# Side-chain substitutions in a minibinder against tRNA-specific adenosine deaminase

The target was a tRNA-specific adenosine deaminase from Eubacteriales, an enzyme that converts adenosine to inosine in tRNA. Its site lay mainly on two helices, one near each end of the chain.

Target sequence: MIDEQVNAAEKHILYMKEALAEAEKAFLLGEVPVGAVVVYNDRIIGRGHNLRETMQDGSAHAEIVALRQAAALREDWRLSGSSIYTTVEPCPMCAGALLMFRVENLIYGVKDPKAGAVDSLIDIVRDTRFNHQVKVISGVLEEECKDIIQKFFQQLRKKEEN

Starting minibinder, 75 residues: MDLEKMSKEELIEYARSALARAREIRNNGGSYDDYYSTRQQALQAAYALSDRTNGDPKSDPDIAEVMMELIRERQ

Modelled complex:
């Protein structure tokens, strides 16, 4: 029999693969390849990928898209008991949204040293001055999450050099 | 298989062939792992196509169409 800790780790990998599939969709659209899924009771209730250029909306990050879909499905803005999986560490906007939606857990892949607001520039989600805090696990499928981002920016670097 | 040496047209055909095989696996009740690994072959060709557009696949209608085919496959 598989013990509970092994099953939890396998579930994190499963759901991060789903977030990566969303990131792949963003890549194919020419968007920065960030993906997210929201999970409640072992079901995906929200999916999102970066759509900023496609929608001309600076707030259309993977996390925001997924959170809004999840809240609509639950008919409740409070996503208590839910986990969000995101391929890249949330920026300040999305970290704040996790607090506003009352998300319980954040699982992310790769850090964002330039804009990350969990483990990089600042820690918004665990700051005890807010009325809500989020539990964090990082590094899930980190290499895969890093690779798709690096491939995207390598292609942009070629464009800028021309 | 050397995707970097393929022409645009060869990469498009490679991606579509891999999508067709992935679709067949799914439709016949094959394993998710086999489906996913086969779809990843199509994705590698899409990455090579995207690189030919310097990360702007919308600039080439033939490439953009293949990208939309890939996106729709997982819906």
């Amino acid at each position: 029999m598989i013990d509970e800790q092994v099953n939890a780790a396998e579930k994190h990998i499963l759901y991060m693969k789903e977030a990566l599939a969303e990131a792949e969709k963003a890549f194919l659209l020419g968007e920065v390849p960030v993906g997210a899924v929201v999970v409640y009771n072992d079901r995906i209730i929200g999916r999102g990928h970066n759509l900023r250029e496609t929608m001309q909306d600076g707030s259309a990050h993977a996390e925001i898209v997924a959170l809004r879909q999840a809240a609509a499905l639950r008919e409740d803005w409070r996503l208590s008991g839910s986990s969000i999986y995101t391929t890249v560490e949330p920026c300040p906007m999305c970290a704040g949204a996790l607090l506003m939606f009352r998300v319980e857990n954040l699982i992310y892949g790769v850090k964002d040293p330039k804009a990350g607001a969990v483990d990089s520039l600042i820690d918004i989600v665990r700051d005890t001055r807010f009325n809500h805090q989020v539990k964090v696990i990082s590094g899930v499928l980190e290499e895969e999450c890093k690779d798709i981002i690096q491939k995207f920016f390598q292609q942009l670097r070629k464009k800028e050099e021309n | 298989m050397d995707l970097e040496k393929m022409s645009k047209e060869e990469l498009i055909e490679y991606a579509r062939s891999a999508l067709a095989r992935a679709r067949e696996i799914r439709n016949n009740g094959g394993s998710y792992d086999d489906y996913y690994s086969t779809r990843q072959q199509a994705l590698q060709a899409a990455y090579a196509l995207s690189d030919r557009t310097n990360g702007d696949p919308k600039s080439d209608p033939d490439i953009a169409e293949v990208m939309m085919e890939l996106i729709r496959e997982r819906q």

All structures and binding effects described here were computed, and none was measured. The starting design had no reliable pose on the target. Each round made substitutions in the best design so far, called the template, and the variant was compared with it.

## Round 1: Q40K and L43F

Q40K and L43F produced a large predicted gain. Both lay in binder helix 2, which now took a defined position. Phe43 rested against target Glu24, Lys25 and Leu28, while Lys40 only grazed Glu24. The aromatic ring probably suited the nonpolar patch formed by the leucine and the stems of its charged neighbours, although the two substitutions were not tested separately. The variant became the template.

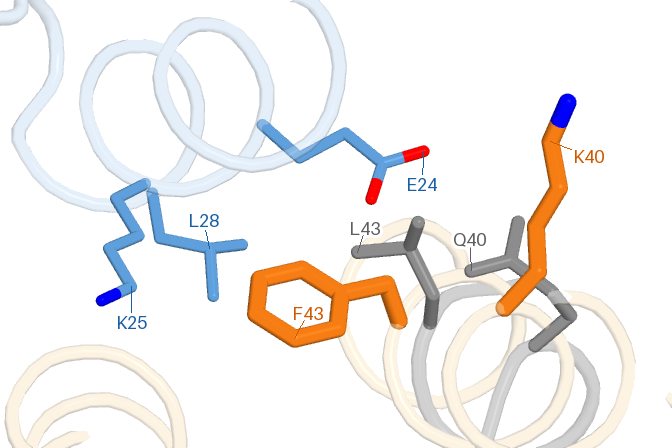
L43F and Q40K near target Glu24, Lys25 and Leu28, with old side chains gray, new ones orange and target residues blue. Here and below, any dashes link polar atoms that lie close in one sampled model; the text goes by what most predictions agree on, which may be fewer bonds.

## Round 2: Y47D and D51Y

With Y47D and D51Y, predicted binding was greatly reduced. In the template's helix 2, Tyr47 lay against target Glu24, Phe27, Leu28 and Lys151, and Asp51 formed a salt bridge with target Lys158. The variant could not be placed reliably and was discarded. Replacing a ring with a carboxylate beside target Glu24 may have exchanged packing for repulsion, while a tyrosine at 51 could not supply the bridging charge.

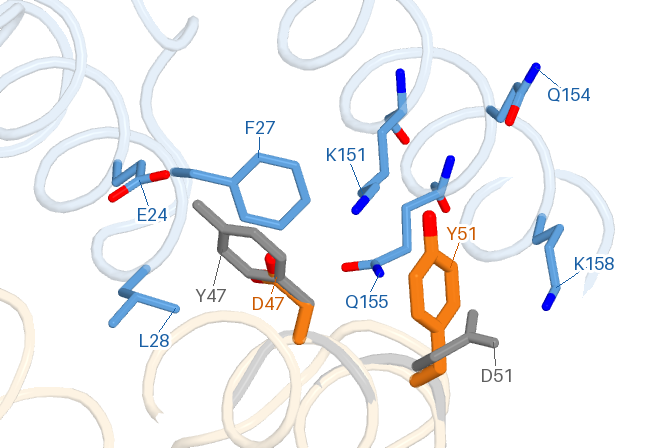
Y47D and D51Y laid onto the template's pose, near target Glu24, Phe27, Leu28, Lys151 and Lys158.

## Round 3: R39F and Y47W

The variant carrying R39F and Y47W badly underperformed in silico. Arg39, in binder helix 2, had touched target Ala21, hydrogen-bonded to its backbone and formed a salt bridge with target Glu24. Phenylalanine could make neither polar interaction, and tryptophan may have been too bulky for the space binder Tyr47 occupied. No dependable pose emerged, and the template was kept.

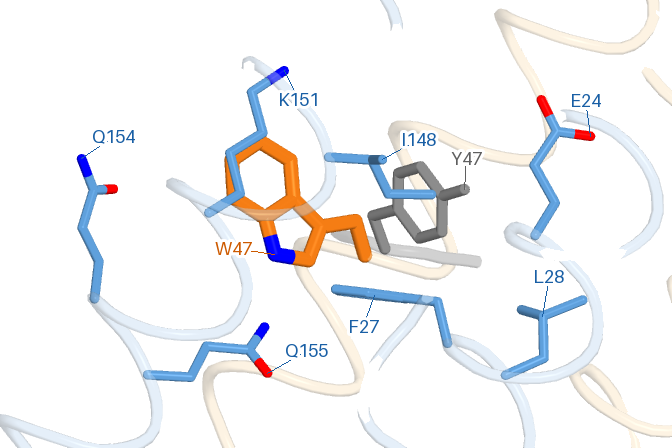
Y47W among target Glu24, Phe27, Leu28, Ile148 and Lys151.

## Round 4: T53V and P57N

The predicted effect of T53V and P57N was positive. Position 53, in binder helix 2, had no lasting contact before or after. In the following loop, Asn57 gained a hydrogen bond to the backbone of target Leu28, a bond proline cannot donate.

Elsewhere, binder Met67 and Ile71 gained packing against target Leu28 and Lys25, respectively, and binder Asp51 traded its salt bridge with target Lys158 for a hydrogen bond to Gln155. The substitutions may therefore have helped seat helix 3. Both were carried forward.

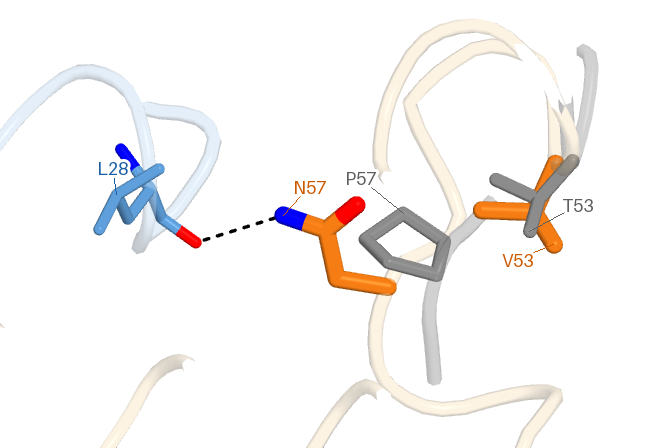
P57N and T53V, shown with target Leu28.

## Round 5: Y32D and D62E

Y32D and D62E caused a large predicted loss. Tyr32, early in binder helix 2, had covered target Met1, Leu14, Lys17 and Glu18 and hydrogen-bonded to Glu18. Asp62, in binder helix 3, had no persistent partner. The variant lacked a trustworthy pose, plausibly because Asp32 gave up the ring's surface and put a negative charge near the target glutamate. Neither substitution was retained.

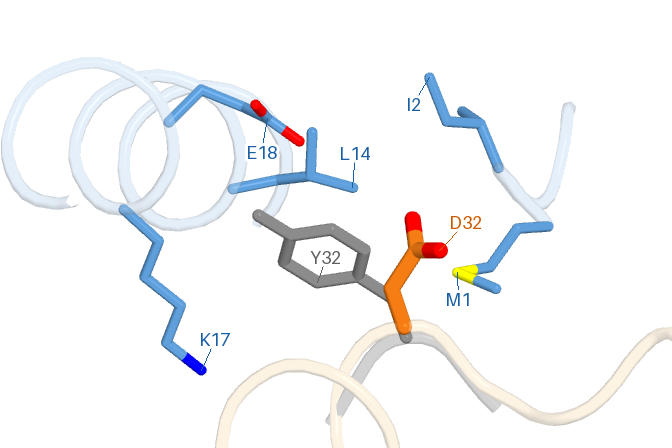
Y32D superimposed on the template's pose, beside target Met1, Leu14, Lys17 and Glu18.

## Round 6: Y36M and D51G

Predicted binding was sharply reduced by Y36M and D51G. In binder helix 2, Tyr36 had leaned on target Lys17 and hydrogen-bonded to target Glu144, while Asp51 bonded to target Gln155. Both polar groups were removed, and glycine may also have loosened the helix. The binder's position became uncertain, and the template stood.

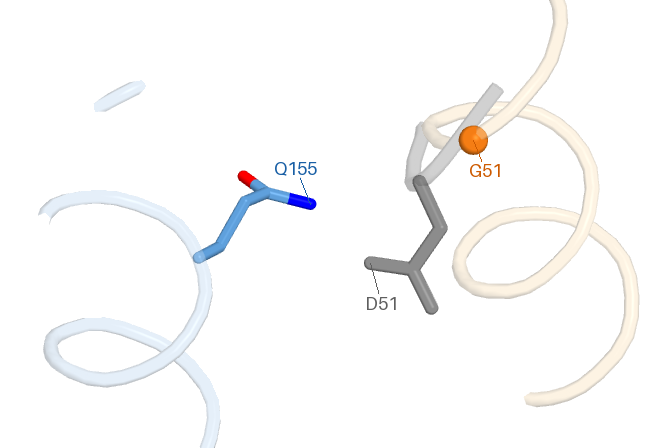
D51G placed on the template's pose, next to target Gln155.

## Round 7: Y32H and Y36N

Together, Y32H and Y36N had a strongly negative predicted effect. Both binder tyrosines had pressed against target Lys17, and without them no convincing complex formed. Histidine and asparagine can still hydrogen-bond, so the result suggested that polarity alone could not replace the reach and surface of the tyrosines. The pair was dropped.

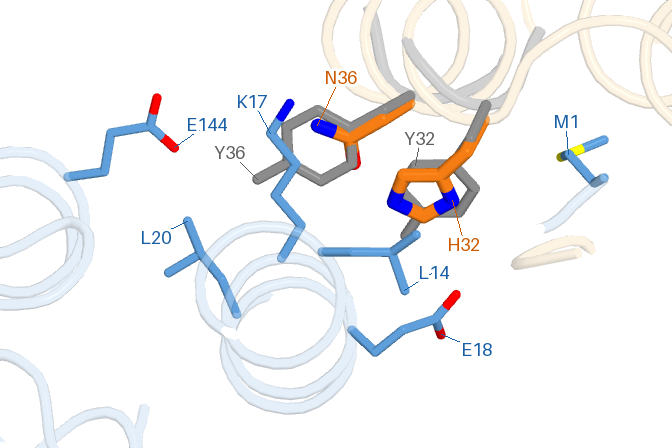
Y32H and Y36N overlaid on the template's pose, with target Leu14, Lys17, Glu18 and Glu144.

## Round 8: F43H and I71N

A large predicted loss followed F43H and I71N. Binder Phe43 had covered target Glu24, Lys25 and Leu28. Ile71, in binder helix 3, had nestled against target Lys25, Leu28 and Leu29, with a backbone hydrogen bond to Lys25. More polar side chains probably matched this leucine-rich surface poorly. The variant found no settled pose and was set aside.

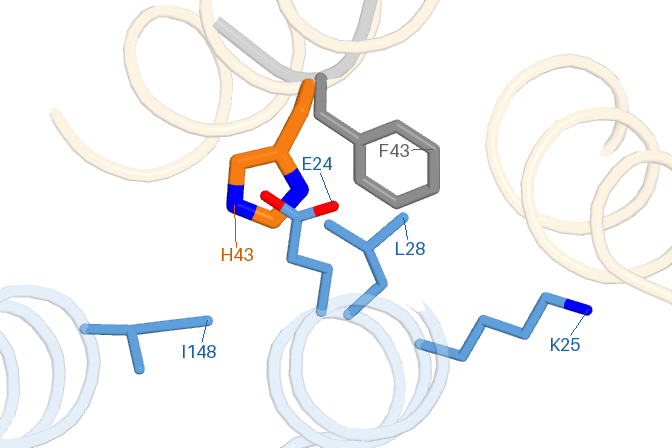
F43H laid onto the template's pose, near target Glu24, Lys25, Leu28 and Ile148.

## Round 9: Y32E and D51R

With Y32E and D51R, the design underperformed in silico by a wide margin. Like aspartate before it, glutamate at binder position 32 put an acid where a ring had met target Glu18. Arginine at 51 reversed the charge and lengthened the side chain that had bonded to target Gln155. Either could explain why no reliable pose remained. The template was unchanged.

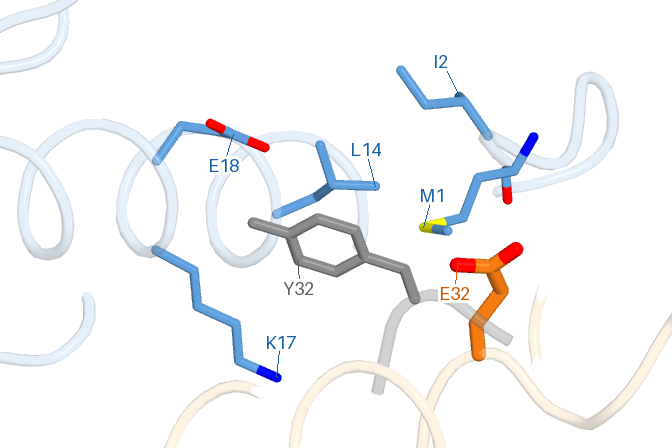
Y32E superimposed on the template's pose, with target Met1, Leu14, Lys17 and Glu18.

## Round 10: R39F and I71V

R39F and I71V greatly reduced predicted binding. The binder again gave up the arginine that linked it to target Ala21 and Glu24, while valine shortened the side chain facing target Lys25, Leu28 and Leu29. The variant could not be positioned with confidence and was rejected. Two losses involving R39F suggested that the arginine mattered, though neither isolated it.

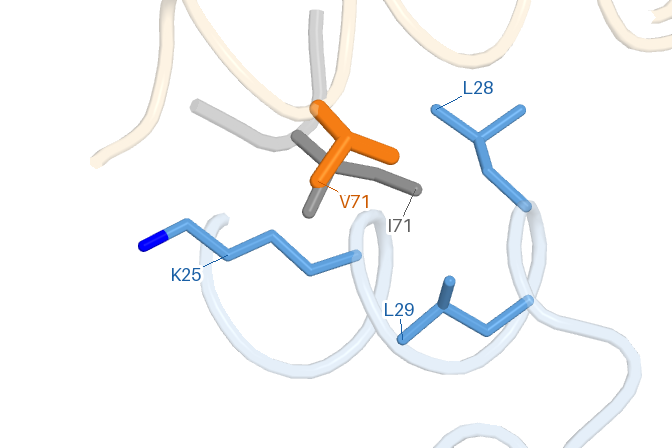
I71V beside target Lys25, Leu28 and Leu29.

## Round 11: I25E and A46Y

For I25E with A46Y, the predicted effect was strongly negative. Ala46, in binder helix 2, had sat against target Leu28, where tyrosine may not have fitted. Ile25, in binder helix 1, had no regular target contact, but a charge there could have disturbed the binder's own fold. The pose became unreliable, and the template was retained.

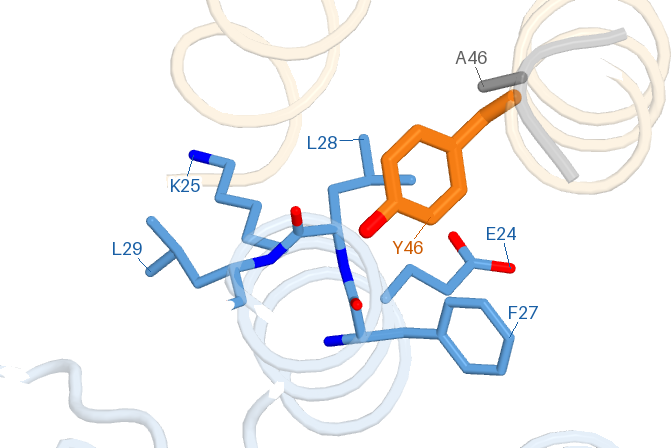
A46Y overlaid on the template's pose, near target Phe27, Leu28 and Leu29.

## Round 12: F43R and Y47F

Combining F43R and Y47F led to a large predicted loss. Arginine put a flexible, positive side chain where binder Phe43 had met target Lys25 and Leu28. Phenylalanine kept the ring of binder Tyr47 but lacked the hydroxyl for its hydrogen bond to target Glu24. Either change might have cost the variant its defined pose, and neither was kept.

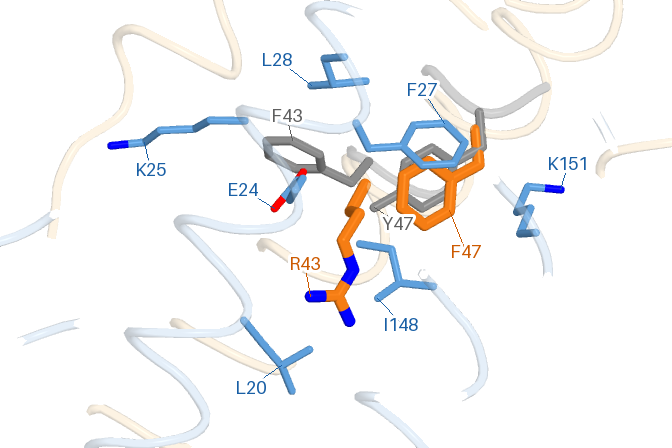
Y47F and F43R among target Glu24, Lys25, Phe27, Leu28 and Lys151.

## Round 13: R26Y and S37N

The variant with R26Y and S37N outperformed the template in silico. Arg26, in binder helix 1, had touched target Met1, whereas Tyr26 made no lasting contact. Position 37, in helix 2, made none in either form.

Farther away, binder Gln75 lost a hydrogen bond to target Glu18, and binder Arg74 gained a salt bridge to that glutamate while approaching the like charge of target Arg47. The contacts did not clearly explain the gain, which may have been indirect. This variant became the template.

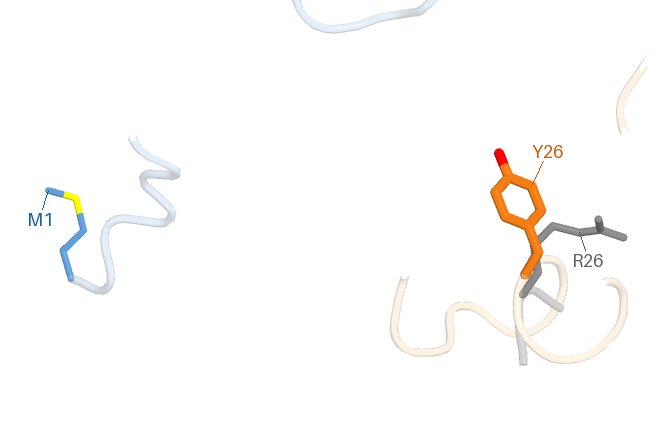
R26Y, shown with target Met1.

## Round 14: Y36F and N57P

Predicted binding was reduced by Y36F and N57P. Binder Phe36 still rested on target Lys17, but the restored Pro57 only brushed target Leu28 and lost the hydrogen bond to its backbone. Binder Tyr47 lost its bond to target Glu24, and binder Asp51 switched from target Gln155 back to a salt bridge with Lys158. This partial reversal of round 4 was consistent with a useful role for Asn57, although Y36F may have contributed. The template was kept.

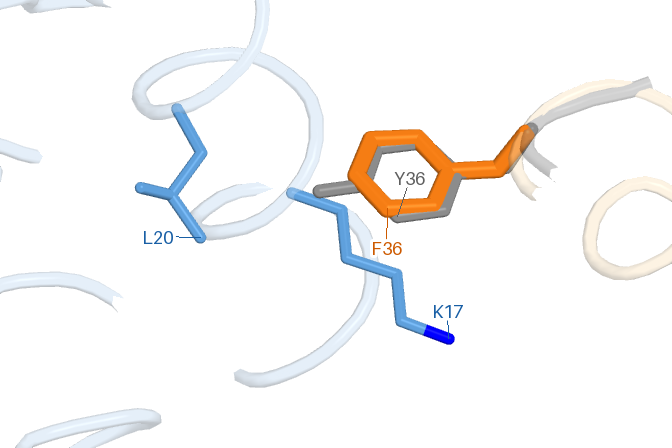
Y36F beside target Lys17 and Leu20.

## Round 15: D51W and R74V

D51W and R74V had a strongly negative predicted effect. Binder Trp51 lay against target Gln154, Gln155 and Lys158, with a backbone hydrogen bond to Gln155. In the binder's terminal loop, Val74 gave up the salt bridge to target Glu18, met target Ala21 and Lys25, and made a backbone hydrogen bond to Lys25.

Meanwhile, binder Arg39 lost its polar links to target Ala21 and Glu24, and binder Phe43 left target Lys25. New contacts at the edges apparently did not repay losses at the centre, and the variant was discarded.

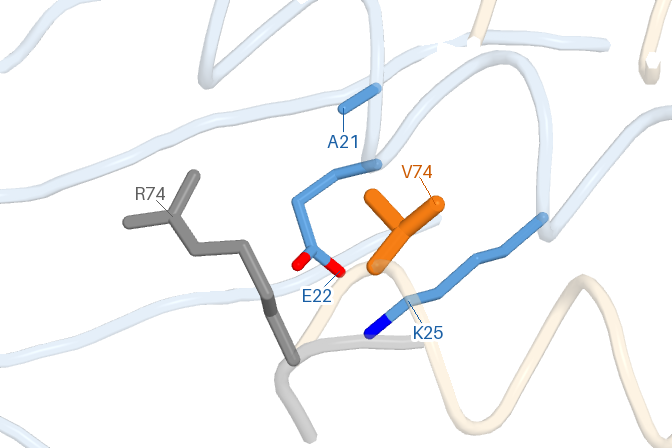
R74V with the old binder laid onto the new pose, near target Ala21, Glu22 and Lys25.

## Round 16: I71F and R74Y

After I71F and R74Y, predicted binding was essentially unchanged. Binder Phe71 kept the contacts with target Lys25, Leu28 and Leu29 and also reached His49. Binder Tyr74 hydrogen-bonded to target Glu24 and lay against Glu24, Lys25 and Leu28, giving up both the attraction to target Glu18 and the like-charge approach to Arg47.

Binder Phe43 shifted from target Lys25 and Leu28 to Phe27 and Ile148, and binder Arg39 moved its hydrogen bond from the backbone of target Ala21 to that of Lys17. Gains and losses seemed to cancel, and the template stayed.

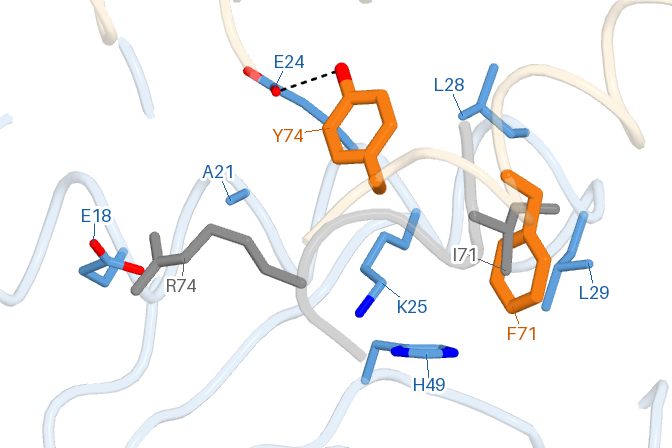
I71F and R74Y near target Glu18, Glu24, Lys25, Leu28, Leu29 and His49.

## The resulting design and the target's preferences

The best design was that of round 13, carrying R26Y, S37N, Q40K, L43F, T53V and P57N. It far outperformed the start in silico, and its interface was predicted with confidence.

Final sequence: MDLEKMSKEELIEYARSALARAREIYNNGGSYDDYYNTRKQAFQAAYALSDRVNGDNKSDPDIAEVMMELIRERQ

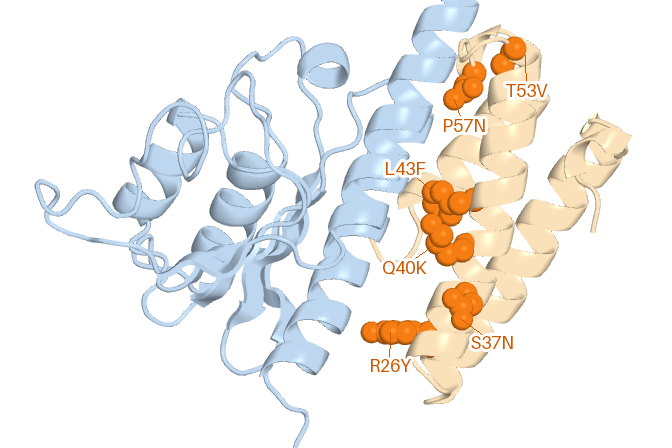
The whole final complex, with the target pale blue, the binder pale orange and side chains that differ from the start as orange spheres.

Because substitutions came in pairs, the preferences of single positions remained inferences. The predictions favored nonpolar cover around target Leu28: from binder helix 2, an aromatic Phe43, a small Ala46 and Tyr47, and from helix 3, Met67, Leu70 and a sizeable hydrophobic residue at 71. They also favored polar partners for target Glu24, supplied by the charge of binder Arg39 and the hydroxyl of Tyr47.

At one end of the site, the favored binder set Tyr32 and Tyr36 against target Lys17, with its Asp33 and Arg74 pairing with target Lys17 and Glu18, respectively. At the other, it used short polar side chains: Ser50 and Asp51 for target Gln155, and Asn57 for the backbone of target Leu28.

The predictions disfavored variants that replaced the interface tyrosines, put polar side chains on the leucine patch, crowded binder position 46, or removed binder Arg39 or Asp51. Overall, they favored keeping the central packing and its surrounding polar bonds over adding contacts at the rim.